The target is a DUF1330 domain-containing protein from Rhodobacterales, and the binder is a helical minibinder of 73 residues.

Target sequence: MSDTNPVYMIVMLEIDDMPTFFEDYANPLQAIHARHGVEVLAATPAPTVLEGDYTKSFTVLLKFASAEVHAEWWADPDYQPLRKRRHELTNTDTSLAMVVPTFTP

Starting binder sequence: SVAELIGQADGKPRVFKTAAASLIRAAKRTDPGSRKGRTDRKQFRNVLAMIETFSPEDRELARRVIEAARAER

Predicted complex (target, then binder):
Amino acid sequence: MSDTNPVYMIVMLEIDDMPTFFEDYANPLQAIHARHGVEVLAATPAPTVLEGDYTKSFTVLLKFASAEVHAEWWADPDYQPLRKRRHELTNTDTSLAMVVPTFTP
Amino acid sequence: SVAELIGQADGKPRVFKTAAASLIRAAKRTDPGSRKGRTDRKQFRNVLAMIETFSPEDRELARRVIEAARAER
């Protein structure tokens, strides 16, 4: 039995030009997601904000089967130009991307 | 009705259904001066921007959802 735990990537992006972001980044990224078995668990421009001030343009939750799968996806040569394009299309000073582990108390 | 228009989204991409639900919440907000009201207005603008990524058919459906939600207010 594998004891590999999933990891999750939380992404909060500030985007000025949503159509271009989808055309140049989010749409072509789906093939790379499929290649690595990445699950898009949530993707919304308008999460329900229960507390605090949150107005980012796009909020994404991704699931990777393991930290190794995330590392393989992150290092994929086909992803590198898309990552550069995302940095051009988003405000990197106010955007956030982080990987969190499965909670094991 | 809003419920009927959401039913027409059956079979549409998952991102469309999420956006449509958010549009309904945002379109119904009437407390513009509060922190929550300012957040809702920004989210509505974000949703409108995302609608521009939809096919022409899906953009029209989204527009109808917005109109219906405002009419039910």
């Amino acid at each position: 039995m594998s004891d590999t735990n999933p990891v999750y990537m939380i992404v909060m992006l500030e985007i000025d030009d949503m159509p271009t972001f989808f055309e140049d980044y989010a749409n072509p990224l789906q093939a790379i997601h499929a290649r690595h078995g990445v699950e898009v668990l949530a993707a919304t421009p308008a999460p329900t904000v229960l507390e605090g001030d949150y107005t980012k343009s796009f909020t994404v939750l991704l699931k990777f089967a393991s930290a190794e799968v995330h590392a393989e996806w992150w290092a994929d040569p086909d992803y590198q130009p898309l990552r550069k394009r995302r940095h051009e299309l988003t405000n990197t000073d106010t955007s956030l991307a982080m990987v969190v582990p499965t909670f094991t108390p | 009705s809003v419920a009927e228009l959401i039913g027409q989204a059956d079979g549409k991409p998952r991102v469309f259904k999420t956006a449509a639900a958010s549009l309904i919440r945002a379109a119904k907000r009437t407390d513009p001066g509060s922190r929550k009201g300012r957040t809702d207005r920004k989210q509505f603008r974000n949703v409108l921007a995302m609608i521009e990524t939809f096919s022409p058919e899906d953009r029209e459906l989204a527009r109808r959802v917005i109109e219906a939600a405002r009419a039910e207010r």

The site combines nonpolar and polar surfaces. Target residues M18, P19 and F22 lie in a helix and, with the strand residues A43 and F58 and the loop residue P45, offer hydrophobic side chains. Loops running from A46 to V49 and from D53 to K56 offer backbone groups for hydrogen bonding, while E14, D16 and D53 add negative charge.

All structures and binding effects described here are predicted, not measured. Each mutant is made from the best design so far, called the reference, and compared with it. The first reference is the starting binder, which cannot be placed on the target with confidence.

## Mutant 1: position 50

Changing M to Y at position 50, in the binder's third helix, gives a mutant that outperforms the start in silico. The binder now takes up a defined position, with Y50 resting against target F22, P45 and F58. A broad aromatic ring plausibly suits this cluster of phenylalanine and proline rings. The mutant becomes the reference.

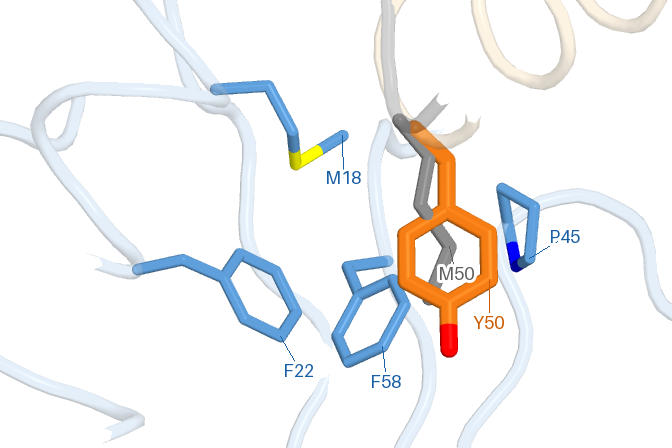
M to Y at position 50, with the old side chain in gray, the new one in orange and target M18, F22, P45 and F58 in blue. Throughout, dashed lines are the polar contacts of just the one model drawn; the text counts only contacts that most of the models share.

## Mutant 2: positions 43 and 46

With Q to R at position 43 and N to D at position 46, this mutant is expected to be a weaker binder. Both sites lie in helix 3. Like Q43, R43 touches target A46, but its hydrogen bond goes to the backbone of Y54 instead of P47. Binder N46 lies against target P45 and S57 and hydrogen bonds to the backbone of T55 and K56, whereas D46 keeps only the S57 contact. That loss is a possible cause, although the pair does not separate the substitutions.

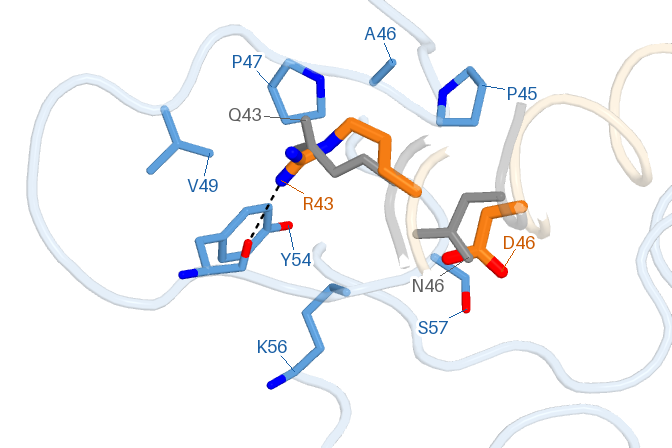
Q to R at position 43 and N to D at position 46, with target residues including P45, A46, P47, Y54 and S57.

## Mutant 3: position 46

On its own, N to D at position 46 also underperforms in silico. The binder can no longer be placed reliably. Aspartate is about the size of asparagine, but it is charged and lacks the amide NH2 that can donate hydrogen bonds to backbone carbonyls. This suggests that the bonds to target T55 and K56 help hold the reference in place.

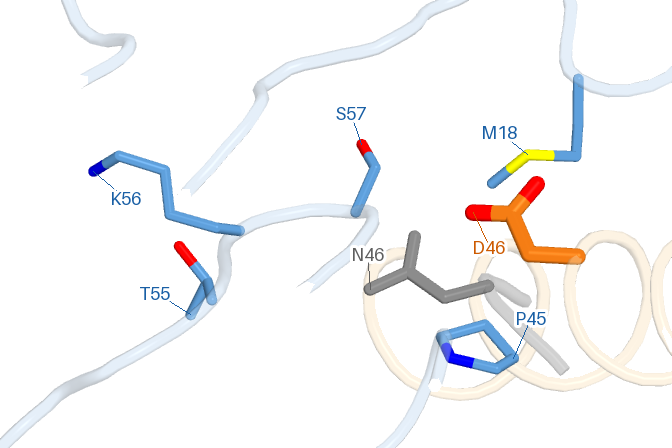
N to D at position 46, near target M18, P45, T55, K56 and S57.

## Mutant 4: position 43

Substituting Q to W at position 43 is expected to give a much weaker binder. The glutamine touches target A46 and bonds to the P47 backbone, but the tryptophan mutant has no dependable binding mode. A rigid, bulky indole may fit poorly beside a loop that accommodates flexible polar side chains.

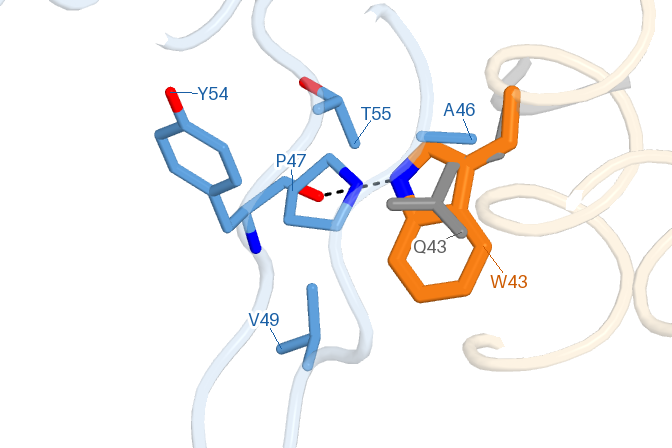
Q to W at position 43, beside target A46, P47, V49, Y54 and T55.

## Mutant 5: positions 39 and 46

The combination of T to L at position 39 and N to D at position 46 underperforms by a wide margin in silico. In the reference, T39 of helix 3 touches target T55, whose backbone also bonds to binder N46. The mutant's placement is uncertain. It fares worse than D46 alone, so leucine appears to add a cost, perhaps by disturbing the same stretch of target loop.

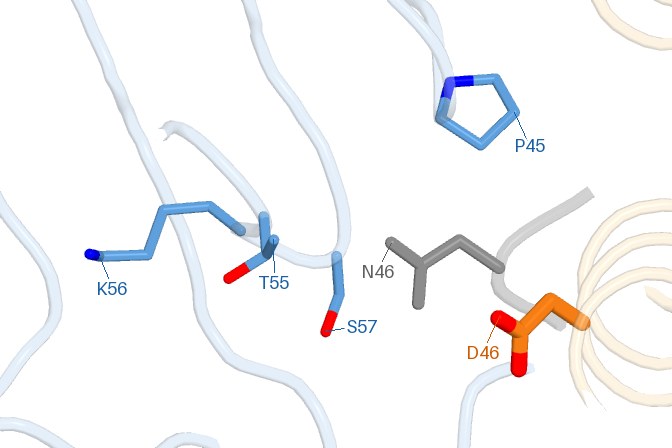
N to D at position 46, with the mutant laid onto the reference pose beside target P45, T55, K56 and S57.

## Mutant 6: positions 43 and 50

Pairing Q to R at position 43 with Y to M at position 50 is expected to weaken binding. The binder shifts: R43 touches target V49 and bonds to the backbone of G52 and Y54, replacing the glutamine's contacts with A46 and P47. M50 meets target F22, P45 and F58, as the tyrosine does. Elsewhere, binder F16 reaches target P45 and binder R35 leaves target D53. These exchanges offer no clear explanation, and the reference keeps Q43 and Y50.

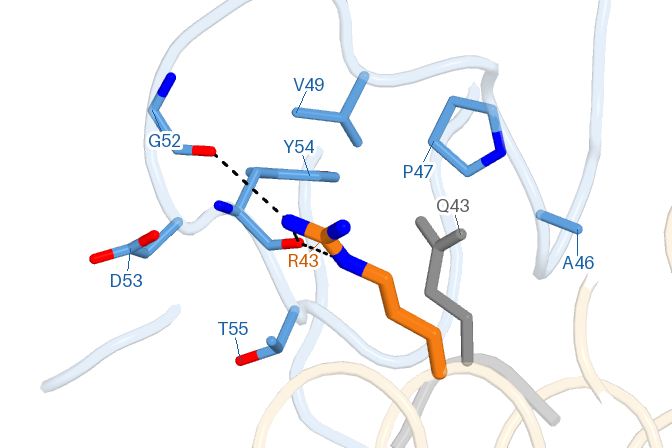
Q to R at position 43, with target residues including A46, P47, V49, G52 and Y54.

## Mutant 7: position 46

A mutant carrying N to W at position 46 greatly underperforms the reference in silico. No trustworthy arrangement of the complex emerges. Tryptophan is probably too large for the space between target P45 and S57, and unlikely to reproduce the asparagine's backbone hydrogen bonds.

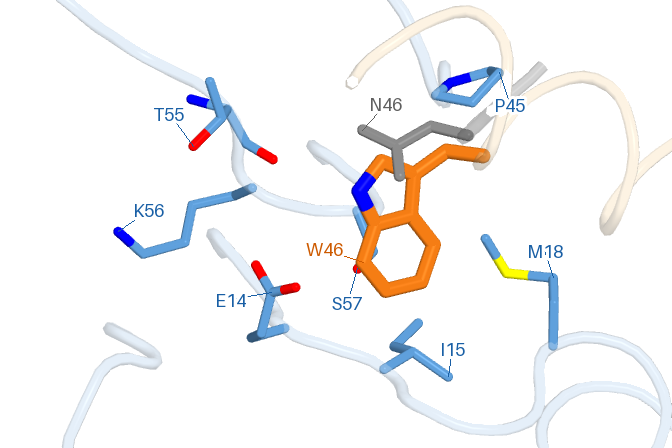
N to W at position 46, with the mutant laid onto the reference pose among target residues including M18, P45, T55, K56 and S57.

## Mutant 8: positions 18 and 46

Weaker binding is expected from T to I at position 18 together with N to A at position 46. In helix 2, I18 gains a contact with target P45, where the threonine has no lasting partner. A46, however, only grazes target M18, P45 and S57, and its methyl group cannot form hydrogen bonds. The added nonpolar contact apparently fails to make up for the missing amide.

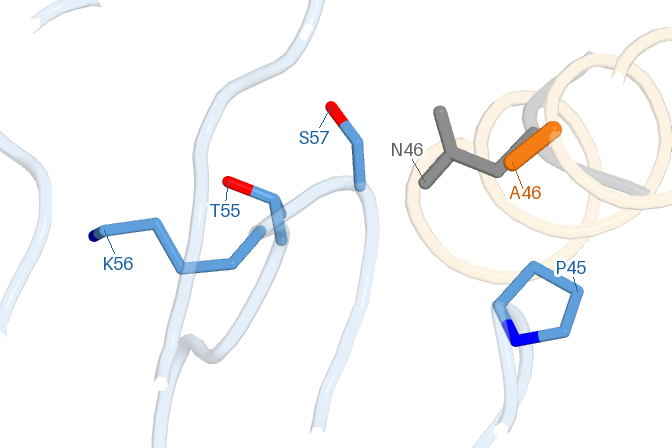
N to A at position 46, facing target P45, T55, K56 and S57.

## Mutant 9: position 50

The substitution Y to L at position 50 underperforms severely in silico. Without the tyrosine against target F22, P45 and F58, the binder has no well-defined position. Hydrophobicity alone seems insufficient here. Branched leucine may lack the reach or the flat face needed to cover this patch.

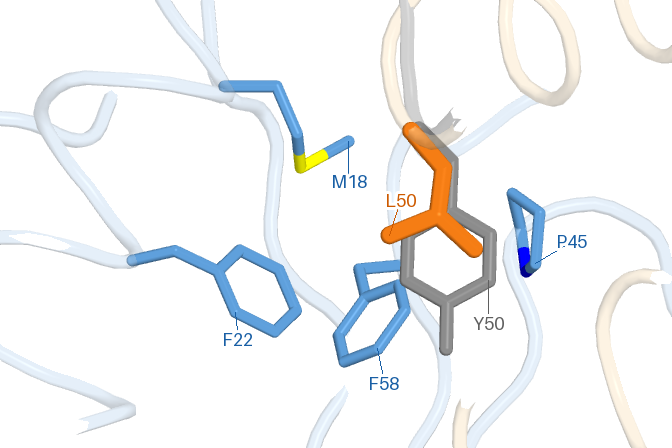
Y to L at position 50, near target M18, F22, P45 and F58.

## Mutant 10: position 58

With D to E at position 58, the mutant performs on a par with the reference in silico. Neither side chain at this helix 4 position makes lasting contact with the target, and the charge is conserved, so little change is unsurprising. The substitution is not carried forward.

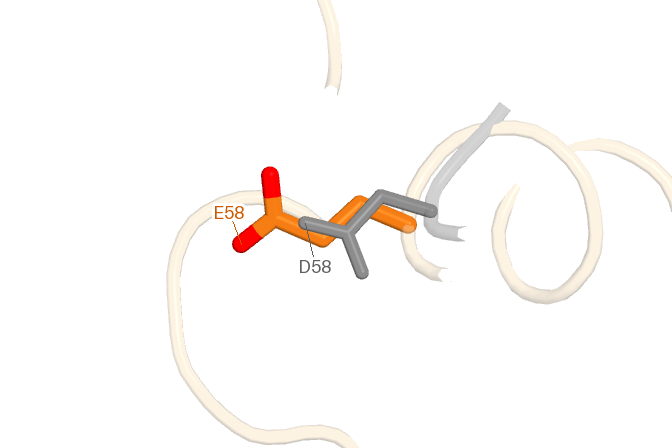
D to E at position 58 of the binder, with no target residue close enough to be drawn.

## Mutant 11: position 49

Predicted binding is essentially unchanged by A to Q at position 49. The alanine, in helix 3, only brushes target M18 and P19. Glutamine lies against M18 and bonds to its backbone, and binder Y50 also gains contact with M18. The cost of ordering and desolvating a flexible polar side chain may cancel these gains. The reference retains A49.

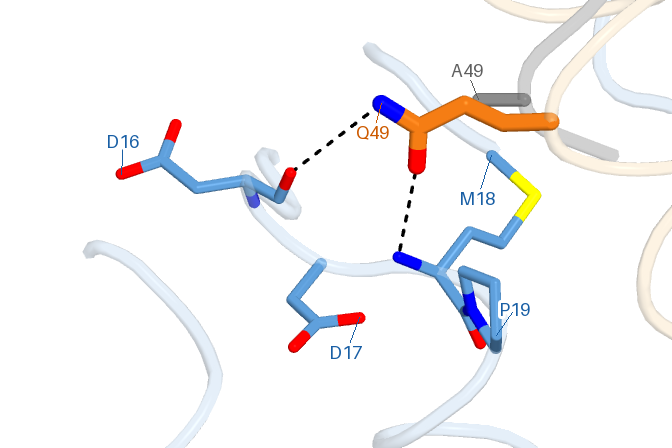
A to Q at position 49, beside target D16, D17, M18 and P19.

## Mutant 12: positions 30 and 46

This mutant combines T to S at position 30 with N to A at position 46, and it underperforms in silico. Its binding mode is unresolved. Binder T30 sits in a loop with no persistent target contact, so removal of the N46 hydrogen bonds is the likelier cause, although alanine is not tested alone.

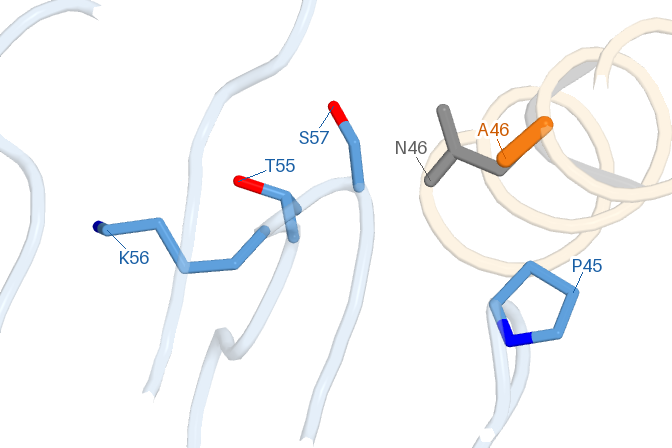
N to A at position 46, with target P45, T55, K56 and S57.

## Mutant 13: positions 21 and 46

Together, A to V at position 21 and N to T at position 46 are expected to make a far weaker binder. Again the complex is poorly defined. Threonine is polar, but it is shorter than asparagine and may not reach the backbone of target T55 and K56. Binder A21 does not steadily touch the target, yet valine could disturb helix 2, so the loss cannot be assigned to either substitution.

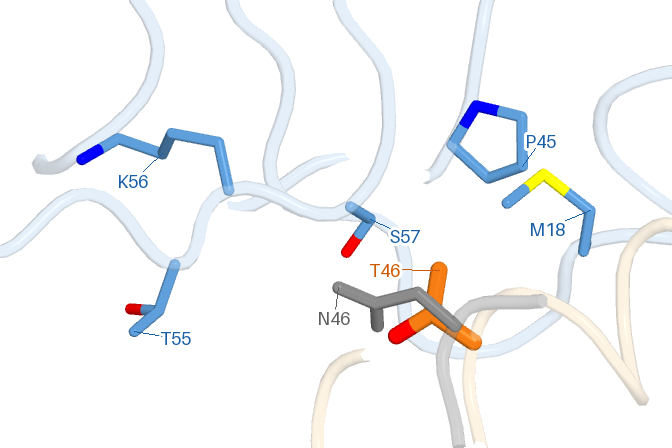
N to T at position 46, near target M18, P45, T55, K56 and S57.

## Mutant 14: positions 17 and 73

The mutant with K to F at position 17 and R to N at position 73 outperforms the reference in silico. Position 17 lies in helix 2 and position 73 ends the chain, and neither has a stable target contact before or after. The new contacts come from binder F16, which now rests on target T44 and P45. The effect seems indirect, perhaps a small adjustment of helix 2, and neither substitution can be credited alone. Both join Y50 in the new reference.

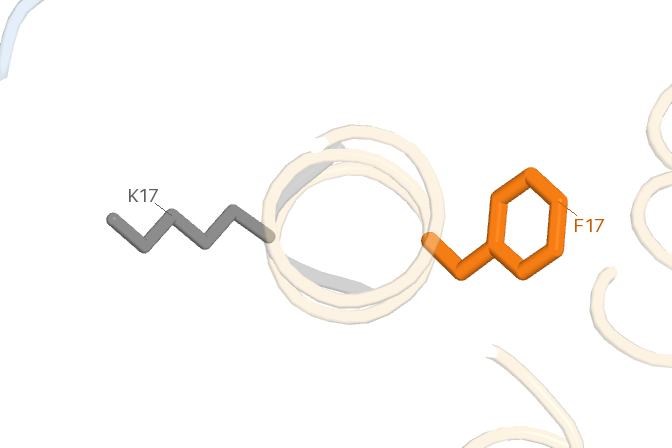
K to F at position 17, with the old binder laid onto the new pose and no target residue close enough to be drawn.

## Mutant 15: positions 43 and 50

Applied to this reference, Q to R at position 43 and Y to M at position 50 are expected to give a stronger binder. The binder moves on the target. In place of the glutamine's bond to target P47, R43 bonds to the backbone of Y54 and K56 and lies against T55. M50 keeps the contact with target F22 but exchanges P45 and F58 for M18 and P19.

Other contacts follow the shift. Binder K12 now touches target F22 and hydrogen bonds to N27, binder F16 trades target T44 for M18, and binder K42 loses its hold on target T55. The same pair underperforms in mutant 6, so its value depends on the background, which differs only by F17 and N73. R43 and M50 are carried forward.

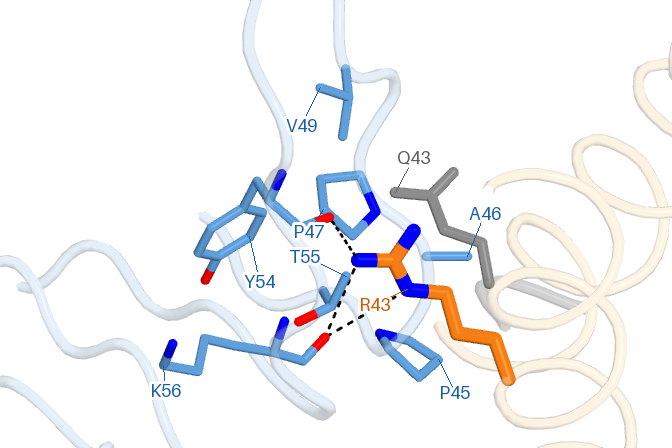
Q to R at position 43, with target residues including A46, P47, Y54, T55 and K56.

## Mutant 16: positions 35 and 42

Making R to N at position 35 and K to N at position 42 leaves the design level with the reference in silico. Binder R35 forms a salt bridge with target D53, as binder K42 does with target E14, while the asparagines make no lasting contact. These helix 3 charge pairs seem to contribute little overall, as is common when water competes for them. The reference is unchanged.

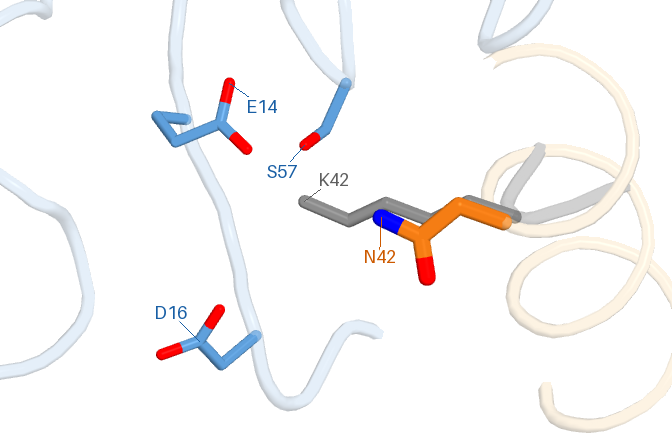
K to N at position 42, near target E14, D16 and S57.

## Mutant 17: position 22

No appreciable change in binding is expected from S to N at position 22. This helix 2 position does not consistently engage the target with either small polar side chain, and the serine stays.

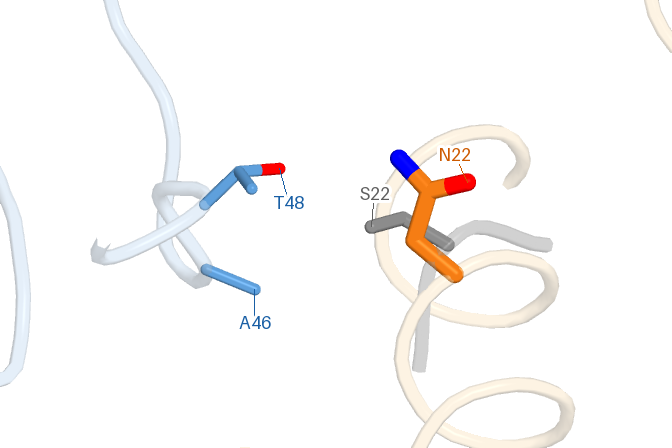
S to N at position 22 of the binder, near target A46 and T48.

## Mutant 18: position 12

Changing K to W at position 12 yields a mutant that outperforms the reference in silico. The lysine, in helix 2, touches target F22 and hydrogen bonds to N27. Tryptophan gives up that bond and spreads across target F22, A43 and F58. Covering this nonpolar patch with an indole probably outweighs the lost polar contact, and it reaches F58, which binder position 50 no longer touches. W12 enters the reference.

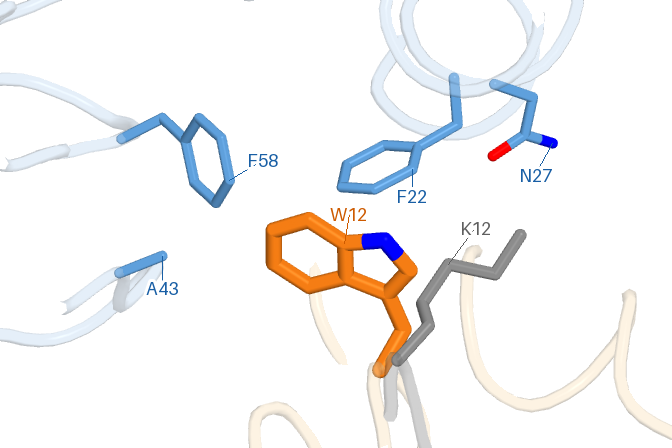
K to W at position 12, with target F22, N27, A43 and F58.

## Mutant 19: positions 15 and 50

A much weaker binder is expected when V to W at position 15 accompanies M to V at position 50. In helix 2, V15 skims target A43, T44 and P45, whereas W15 sits against A42 and A43. V50 keeps the methionine's contacts with target M18 and P19 but loses F22. Binder W12 gains a hydrogen bond to target N27, while binder R43 and T53 lose contact with target A46 and P19, respectively. Valine may be too short, tryptophan may crowd the interface, or both. Neither is kept.

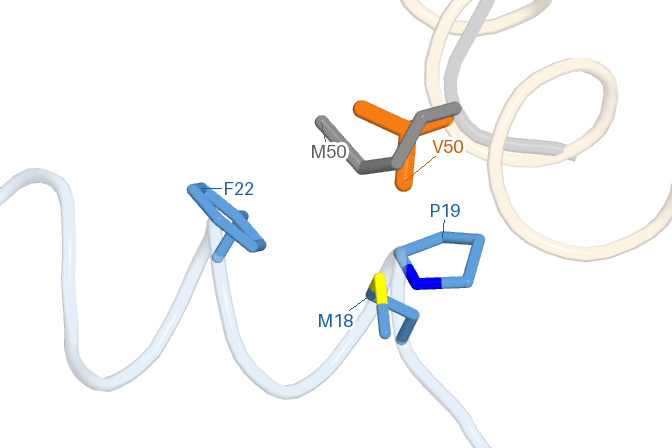
M to V at position 50, beside target M18, P19 and F22.

## What the target asks of a binder

The best design overall is mutant 18: SVAELIGQADGWPRVFFTAAASLIRAAKRTDPGSRKGRTDRKRFRNVLAMIETFSPEDRELARRVIEAARAEN

It differs from the start by K to W at position 12, K to F at position 17, Q to R at position 43 and R to N at position 73. It far outperforms the start in silico, and its interface is predicted with confidence.

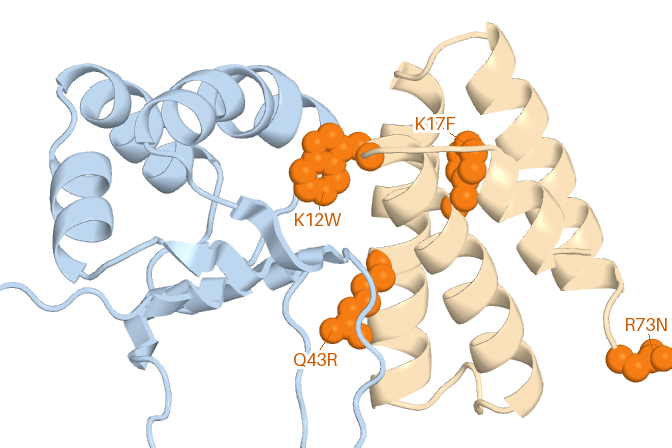
The whole final complex, with the target in pale blue, the binder in pale orange and the side chains that differ from the start as orange spheres.

The predictions favor a binder that covers the hydrophobic patch with large nonpolar side chains from helices 2 and 3. Binder W12 spans target F22, A43 and F58, binder F16 covers target M18, F22 and P45, and binder M50 meets target M18, P19 and F22. The smaller binder residues A19, L23, V47, A49 and T53 complete the packing. Position 50 favors tyrosine or methionine, depending on the surrounding sequence. Leucine fares poorly there, as does valine when paired with W15.

Along the target loops, the predictions favor hydrogen bond donors: a long, flexible one at binder position 43, ultimately arginine, and asparagine at 46. Every mutant replacing N46 underperforms in silico, although all are tested before the binder shifts and N46 comes to rest on target M18. Tryptophan at either position and aspartate at 46 are best avoided. The salt bridges from binder R35 and K42 appear dispensable, whereas F17 and N73 are favored as a pair despite making no lasting contact with the target.